User: The target is a histidine triad (HIT) protein, and the binder is a nanobody.

Target sequence: MELNGTLLVKRQEEWAHWLAHPHENPLLSRDEFAGGEVLLENELCVYTQDARYADGLPHAGLIVTKRACQSVFDLTPAEVLAVHELLAEVRLHLEASVRPDGYTIGWNVFPAGGAHIPQVHLHVIPRWNTDAAAGAGLRFFLKAAAQAAERRRGHEAAAPAPPSRPPEVSP

Starting nanobody: QVQLAESGGGLVQPGGSLRLSCSASGGIDGFKRMGWYRQAPGKQRELVASIYPRTPGQTNYADSVKGRFTISRDNVEKRVYLEMNNLKPEDTAVYYCNAIKLNEAYWGQGTQVTVSS

Folding the sequences together gives this model.
Amino acid sequence: MELNGTLLVKRQEEWAHWLAHPHENPLLSRDEFAGGEVLLENELCVYTQDARYADGLPHAGLIVTKRACQSVFDLTPAEVLAVHELLAEVRLHLEASVRPDGYTIGWNVFPAGGAHIPQVHLHVIPRWNTDAAAGAGLRFFLKAAAQAAERRRGHEAAAPAPPSRPPEVSP
Amino acid sequence: QVQLAESGGGLVQPGGSLRLSCSASGGIDGFKRMGWYRQAPGKQRELVASIYPRTPGQTNYADSVKGRFTISRDNVEKRVYLEMNNLKPEDTAVYYCNAIKLNEAYWGQGTQVTVSS
Repeated sequence: MELNGTLLVKRQEEWAHWLAHPHENPLLSRDEFAGGEVLLENELCVYTQDARYADGLPHAGLIVTKRACQSVFDLTPAEVLAVHELLAEVRLHLEASVRPDGYTIGWNVFPAGGAHIPQVHLHVIPRWNTDAAAGAGLRFFLKAAAQAAERRRGHEAAAPAPPSRPPEVSP
Repeated sequence: QVQLAESGGGLVQPGGSLRLSCSASGGIDGFKRMGWYRQAPGKQRELVASIYPRTPGQTNYADSVKGRFTISRDNVEKRVYLEMNNLKPEDTAVYYCNAIKLNEAYWGQGTQVTVSS
């Protein structure tokens, strides 16, 4: 169900919600509502991990700018440098603690790109040779998700057509 | 050649306190970040606390130690401290001072902290 367009609508709704409630944005708050452990920071950025999501992506974390900023395209040159400098320290930290064999590092930008919170954050995902999906990168996962969505549409097309409904109003 | 030296470890009863100290040959002024890691037997090394020494200094703590541990930097003594209060058996570990300069990590040899129950 999630890969047949429902996820995009959810991301769009989450994005709109946080735009309307910026003072409650968990990526701009350091209280218990922020949802993560802040491990490192520098002048312009923090590095955080959220153990609540560890089952599927152990030790995955985020580098988040301190300034409210929606996307990587809006970063100042100083912020670009600060992200990279903190990323280098994050690598040293992860090497000292859990010794990854590799990393998936990236930005989800806007709802179509998978973003659900309008605050720029860099995903830093350590990977190990022993992971079941080791060797699979961003392109592989995107293709696999698209293939799964096509199979789900095929099942729905084989079922009796539902009654027509009025068009939904979109933002 | 940067050499980090820890002191202040030892045996303490649950609920007790210790203060760890770290110094560096040549002083601490050149480090971008200093901190403390710990490693218990059979466990991964974990970050306990870090200090980013810009003014004002910024500190970060593992959730397991928040409210009980305090990291600080003394610019007169040229030392970084870890004040550990309300110690628990789960805090038993070797504690390592860590420092970062120019994307290189420097480590002390570690000091044992044992909290006996």

Where do they meet?

Advisor: The target site combines an acidic strand region, E37 to E43, which includes hydrophobic L39 and L40, with a helix bearing E89, L92, H93 and A96. The nanobody's CDR2 faces the strand, CDR3 faces the helix, and CDR1 and the framework reach both. Numbering runs sequentially along each chain, with no antibody scheme. All structures here are modelled, and binding effects are predicted from them rather than measured.

User: What does Q58I/K101R/A105Q do to the nanobody?

Advisor: This variant is predicted to bind far better and becomes the working design. In CDR2, I58 keeps glutamine's contact with target E41 and adds N42. In CDR3, A105 only grazes target L92, whereas the longer Q105 rests against it and hydrogen-bonds to its backbone. Position 101 has no lasting contact either way. The added contacts plausibly explain the gain, though no swap is isolated.

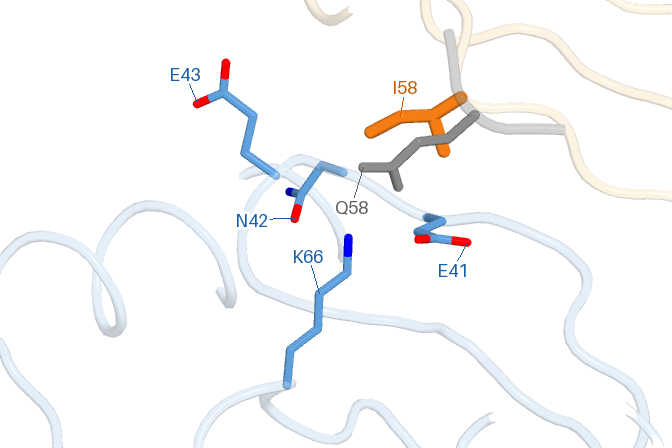
Q58I near target E41, N42 and E43, with the old side chain gray, the new one orange and target residues blue. Only one of the repeated predictions is pictured each time, with dashes for its possible hydrogen bonds; a bond that most other predictions lack is treated as absent in the text.

User: What about S50A/Y52M/T55I?

Advisor: These CDR2 swaps are expected to reduce affinity sharply. In the working design, S50 hydrogen-bonds to the backbone of target L39, Y52 lies against target N42 and E43, and T55 hydrogen-bonds to that E43. The variant cannot be placed reliably, so its contacts are unknown, but alanine and isoleucine lack the hydroxyls for those bonds.

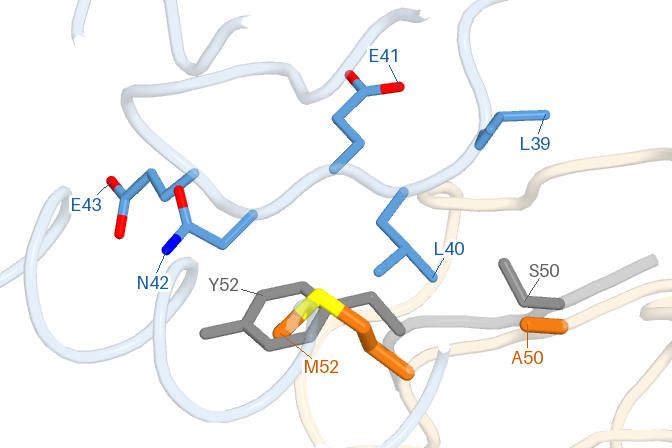
Y52M and S50A beside target L39 to E43.

User: And R33T/I58M/I100S?

Advisor: It is predicted to bind much worse, with no dependable binding geometry. CDR1's R33 normally touches target L40, hydrogen-bonds to the E41 backbone and forms a salt bridge with E89. Threonine lacks that reach and charge. Serine also shrinks CDR3's I100, which meets target E89 and L92, while methionine alters a strand contact, so blame may be shared.

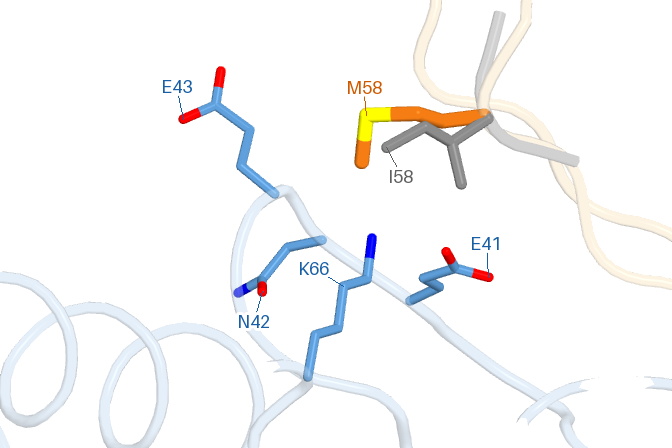
I58M near target E41 and N42, overlaid on the working design's pose.

User: How does S50Y/I100M/Q105I fare?

Advisor: The combination is expected to reduce affinity greatly. Its placement is uncertain, but tyrosine may crowd the strand where the small S50 fits. Methionine reshapes the contact with the target helix, and isoleucine cannot reproduce the Q105 side chain's hydrogen bond to target L92.

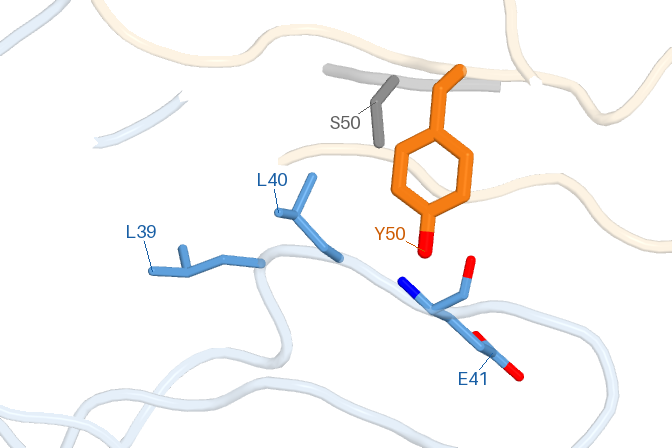
S50Y beside target L39, L40 and E41.

User: What happens with R33W/T55K/Q105V?

Advisor: This variant is predicted to bind far worse. Tryptophan cannot form the salt bridge to target E89, and valine cannot donate glutamine's hydrogen bond to target L92. Lysine might seem a good replacement for threonine beside target E43, but no credible arrangement emerges to support that pairing.

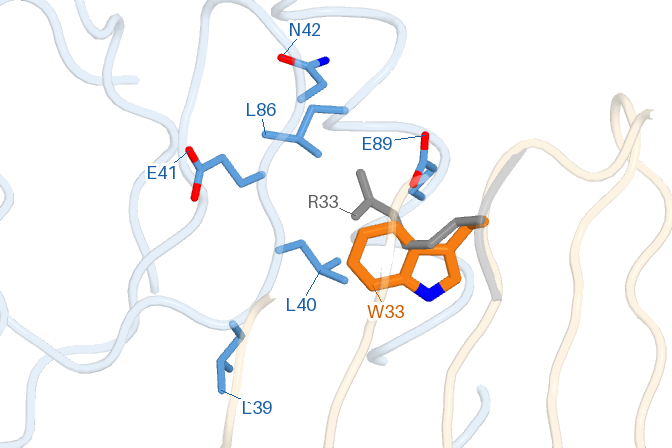
R33W near target L40, E41 and E89, overlaid on the working design's pose.

User: And S50D/I58F/N103L?

Advisor: A large reduction in affinity is expected, and the new contacts are unresolved. Aspartate brings negative charge toward an acidic strand, and phenylalanine may be too bulky against target E41 and N42. CDR3's N103 only brushes target L92, so its part is hard to judge.

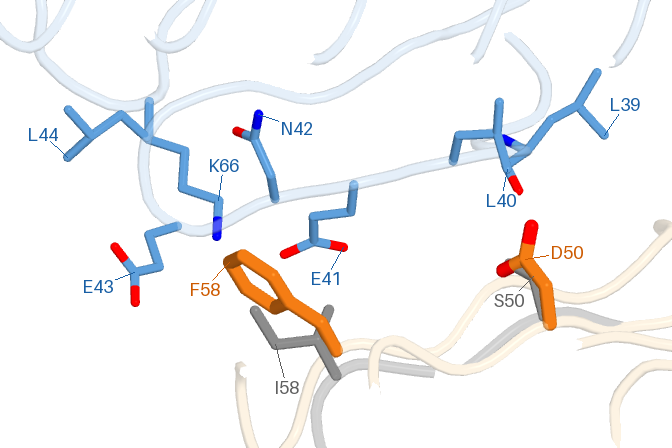
I58F and S50D along target L39 to E43, overlaid on the working design's pose.

User: What does R33V/Q105W do?

Advisor: It is predicted to bind much worse, without a well-defined position on the target. Valine removes the arginine linking the target's strand and helix, while tryptophan puts a large ring where glutamine meets the backbone of target L92. Either could be costly.

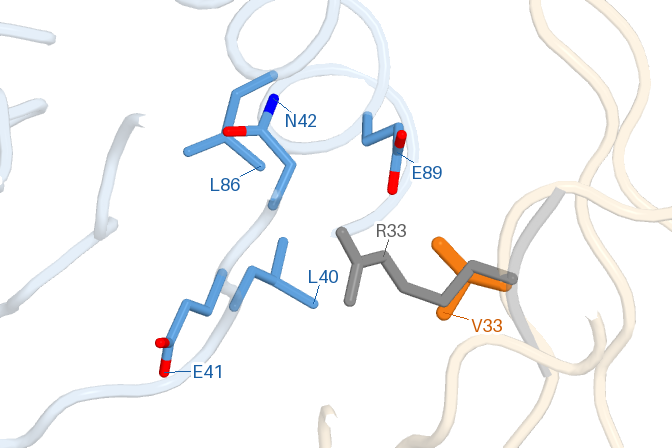
R33V near target L40, E41 and E89, overlaid on the working design's pose.

User: How about Y52L/P53I?

Advisor: This CDR2 pair is expected to enhance affinity, and both swaps join the working design. Leucine keeps tyrosine's contact with target N42 but gives up E43, which binder I58 now touches. Position 53 has no stable contact before or after. Replacing proline may let the loop settle differently, though the contacts alone don't explain the gain.

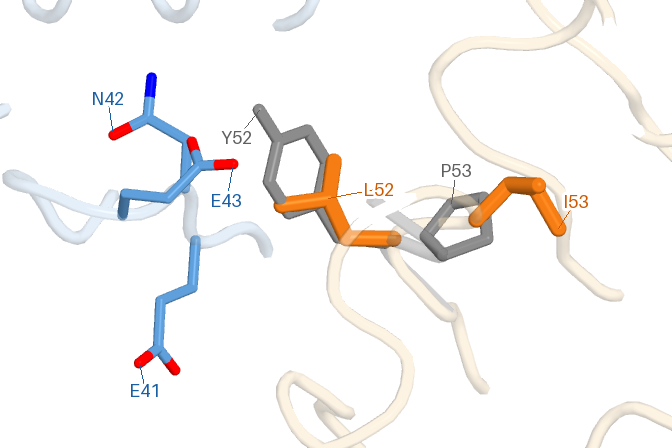
Y52L and P53I beside target E41, N42 and E43.

User: What about S50Y/L52Y/Q105F?

Advisor: Against the updated working design, it is predicted to bind far worse and has no trustworthy fit. S50 now just skims target L39 and L40, yet there may be too little room for tyrosine. L52Y restores the earlier ring beside target N42, and phenylalanine forfeits the hydrogen bond to target L92.

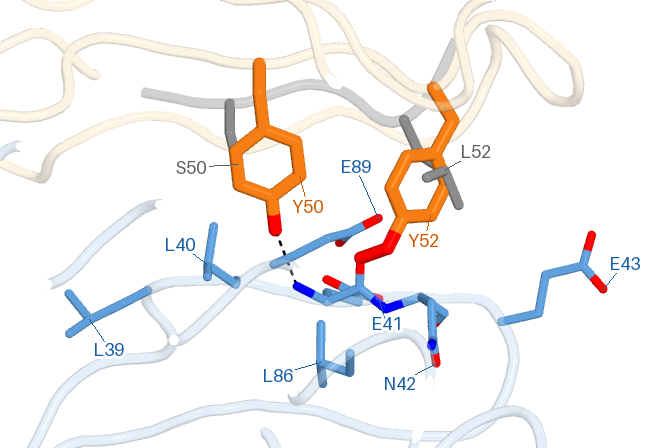
L52Y and S50Y near target L39, L40 and N42.

User: And R33S/S50G/Q105S?

Advisor: These swaps are expected to reduce affinity steeply, leaving the binding mode unclear. All shorten side chains. Serine probably cannot reach target E89 as R33 does, or target L92 as Q105 does, and glycine may loosen CDR2.

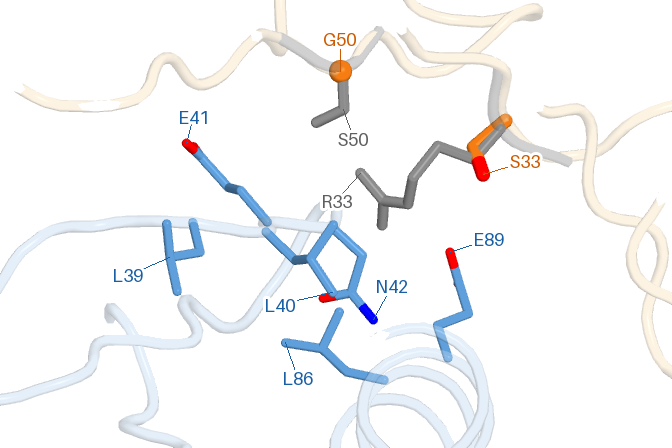
R33S and S50G near target L39, L40 and E89, overlaid on the working design's pose.

User: What comes of R33K/T55Y?

Advisor: The variant is predicted to bind much worse and cannot be positioned with confidence. Lysine keeps the charge but lacks arginine's branched guanidinium group, which may be needed to engage target E89 and the E41 backbone together. However, tyrosine also adds bulk where T55 grazes target E43, so lysine's own effect is uncertain.

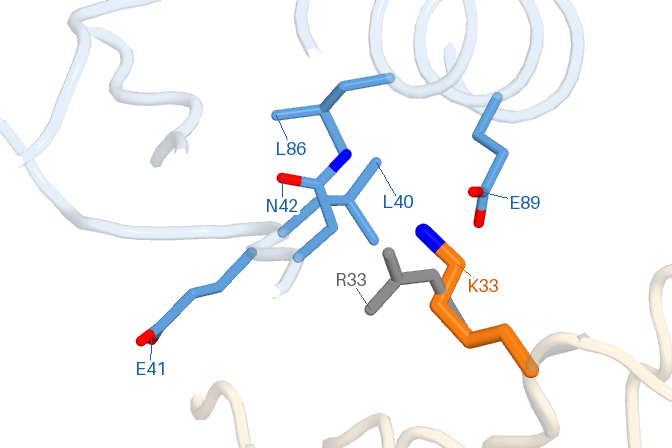
R33K near target E41 and E89, overlaid on the working design's pose.

User: How does T55D/L102D fare?

Advisor: It is predicted to bind better, so the working design takes both aspartates. D55 loses threonine's faint contact with target E43, and binder I58 also loses touch with that residue. Position 102 in CDR3 makes no persistent contact as leucine or aspartate. These contacts don't account for the improvement.

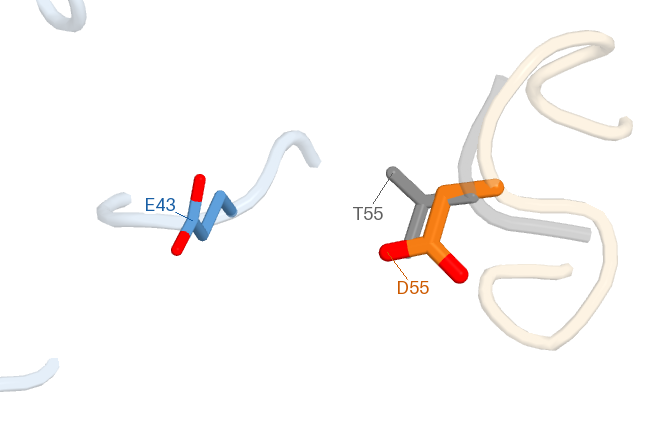
T55D and target E43.

User: What about R33N/E104M?

Advisor: This pair is expected to reduce affinity greatly, and no reliable interface emerges. Asparagine can hydrogen-bond, but it is short and cannot form arginine's salt bridge to target E89. CDR3's E104 has only marginal contact with target L92, making R33N the likelier cause.

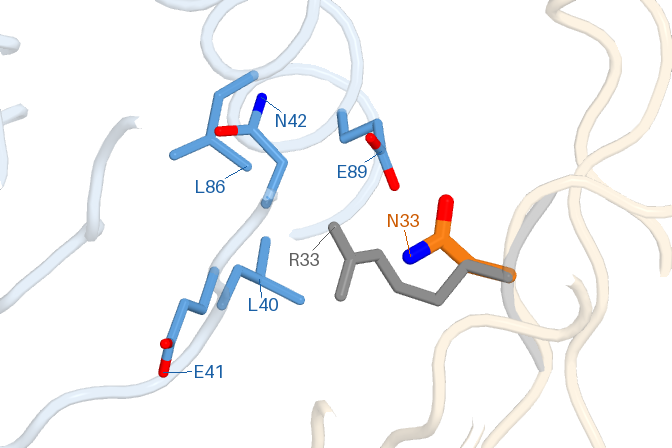
R33N near target L40, E41 and E89, overlaid on the working design's pose.

User: And R33Q/N103E?

Advisor: It is predicted to bind far worse, with its orientation unsettled. Glutamine comes closer to arginine's length but offers target E89 no positive charge. N103 lightly touches target A88, R91 and L92, and any attraction between the new glutamate and that R91 appears insufficient to compensate.

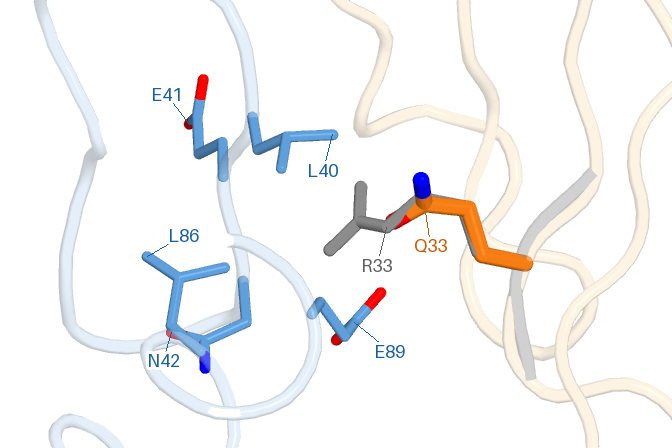
R33Q near target E41 and E89, overlaid on the working design's pose.

User: What does R33T/L52A/Q105I do?

Advisor: Affinity is expected to be greatly reduced. The new contacts cannot be assigned, but the swaps plausibly weaken both halves of the site, removing the salt bridge to target E89, trimming the side chain against target N42 and dropping the hydrogen bond to target L92.

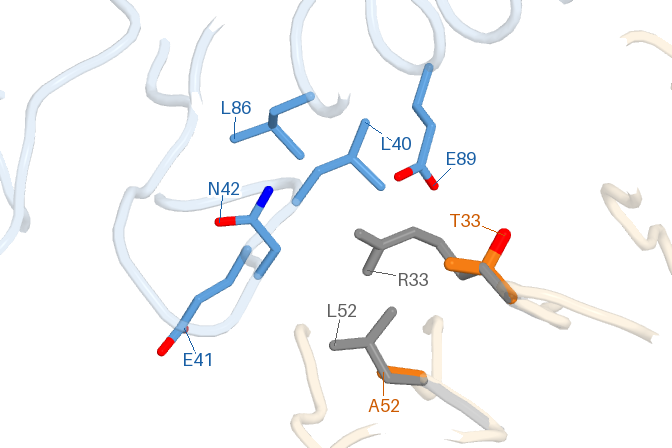
R33T and L52A near target N42 and E89, overlaid on the working design's pose.

User: How about K32R/I100V?

Advisor: It is predicted to bind about equally well, so the working design stays. In CDR1, K32 forms a salt bridge with target E89, and arginine bridges to both E85 and E89. The smaller V100 keeps isoleucine's contact with target L92 but loses E89. The gain and loss may cancel, or both may be minor.

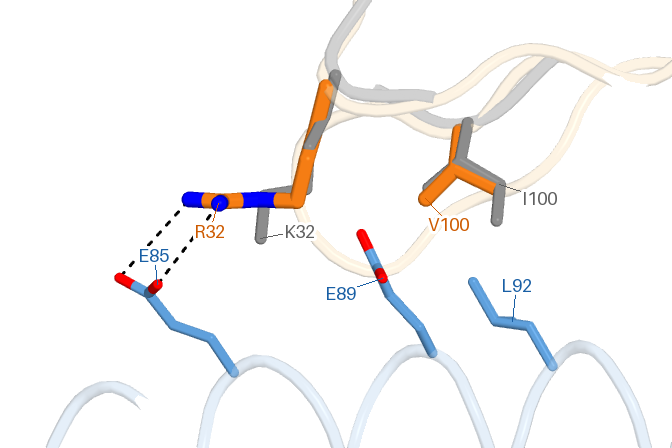
K32R and I100V beside target E85, E89 and L92.

User: What happens with R33I/I100N?

Advisor: This variant is predicted to bind far worse, with no convincing placement. Isoleucine cannot make R33's polar links to target E41 and E89, and asparagine puts a polar group where I100 lies against hydrophobic target L92. Both swaps may contribute to the loss.

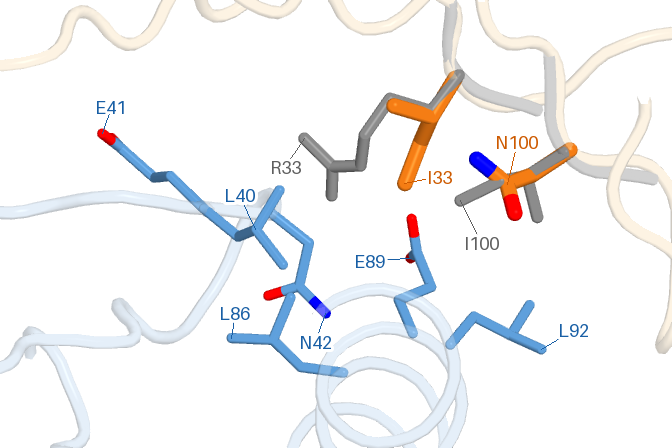
R33I and I100N near target E89 and L92, overlaid on the working design's pose.

User: And K32R/L52R/I100V?

Advisor: Affinity is expected to stay about the same, and the swaps are not carried forward. Here R32 pairs only with target E89, as lysine does, and V100 again touches only target L92. R52 meets target N42 just as leucine does, gaining no salt bridge despite the nearby glutamates. Since K32R/I100V fares similarly, position 52 appears to tolerate arginine without benefiting from its charge.

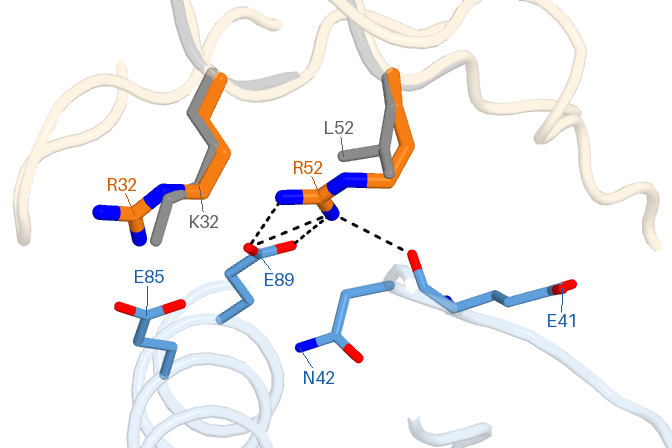
K32R and L52R near target N42, E85 and E89.

User: Which design is best overall?

Advisor: The best design carries Y52L/P53I/T55D/Q58I/K101R/L102D/A105Q and is predicted to bind far better than the start, with a confidently modelled interface.

Final nanobody: QVQLAESGGGLVQPGGSLRLSCSASGGIDGFKRMGWYRQAPGKQRELVASILIRDPGITNYADSVKGRFTISRDNVEKRVYLEMNNLKPEDTAVYYCNAIRDNEQYWGQGTQVTVSS

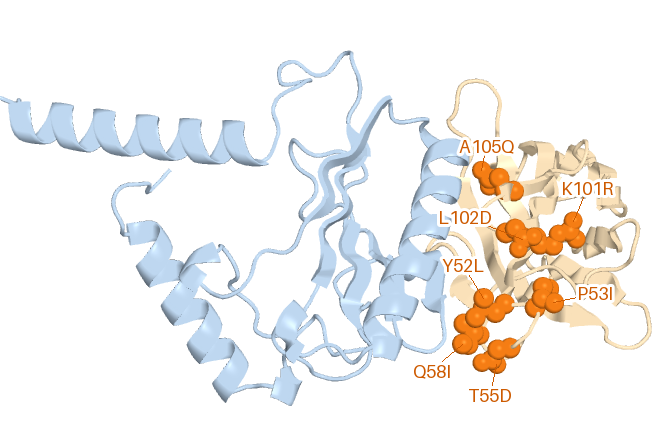
The final complex, with the target pale blue, the binder pale orange and changed side chains as orange spheres.

User: What does this target want from a binder?

Advisor: The predictions favor arginine at binder position 33, linking target L40, E41 and E89, with a positive neighbor at 32. Against target L92, they favor a branched hydrophobic residue at 100 and a hydrogen-bonding glutamine at 105. Along the strand, they favor a small serine at 50, with leucine at 52 and isoleucine at 58.

The framework also contributes, though no swap tests it: binder Y37, L47 and W107 cover target L40, H93 and A96, while binder N60 and D63 hydrogen-bond to target E41 and E37, respectively.

The predictions argue against replacing binder R33, S50 or Q105, or making position 100 polar, although each warning rests on combined swaps.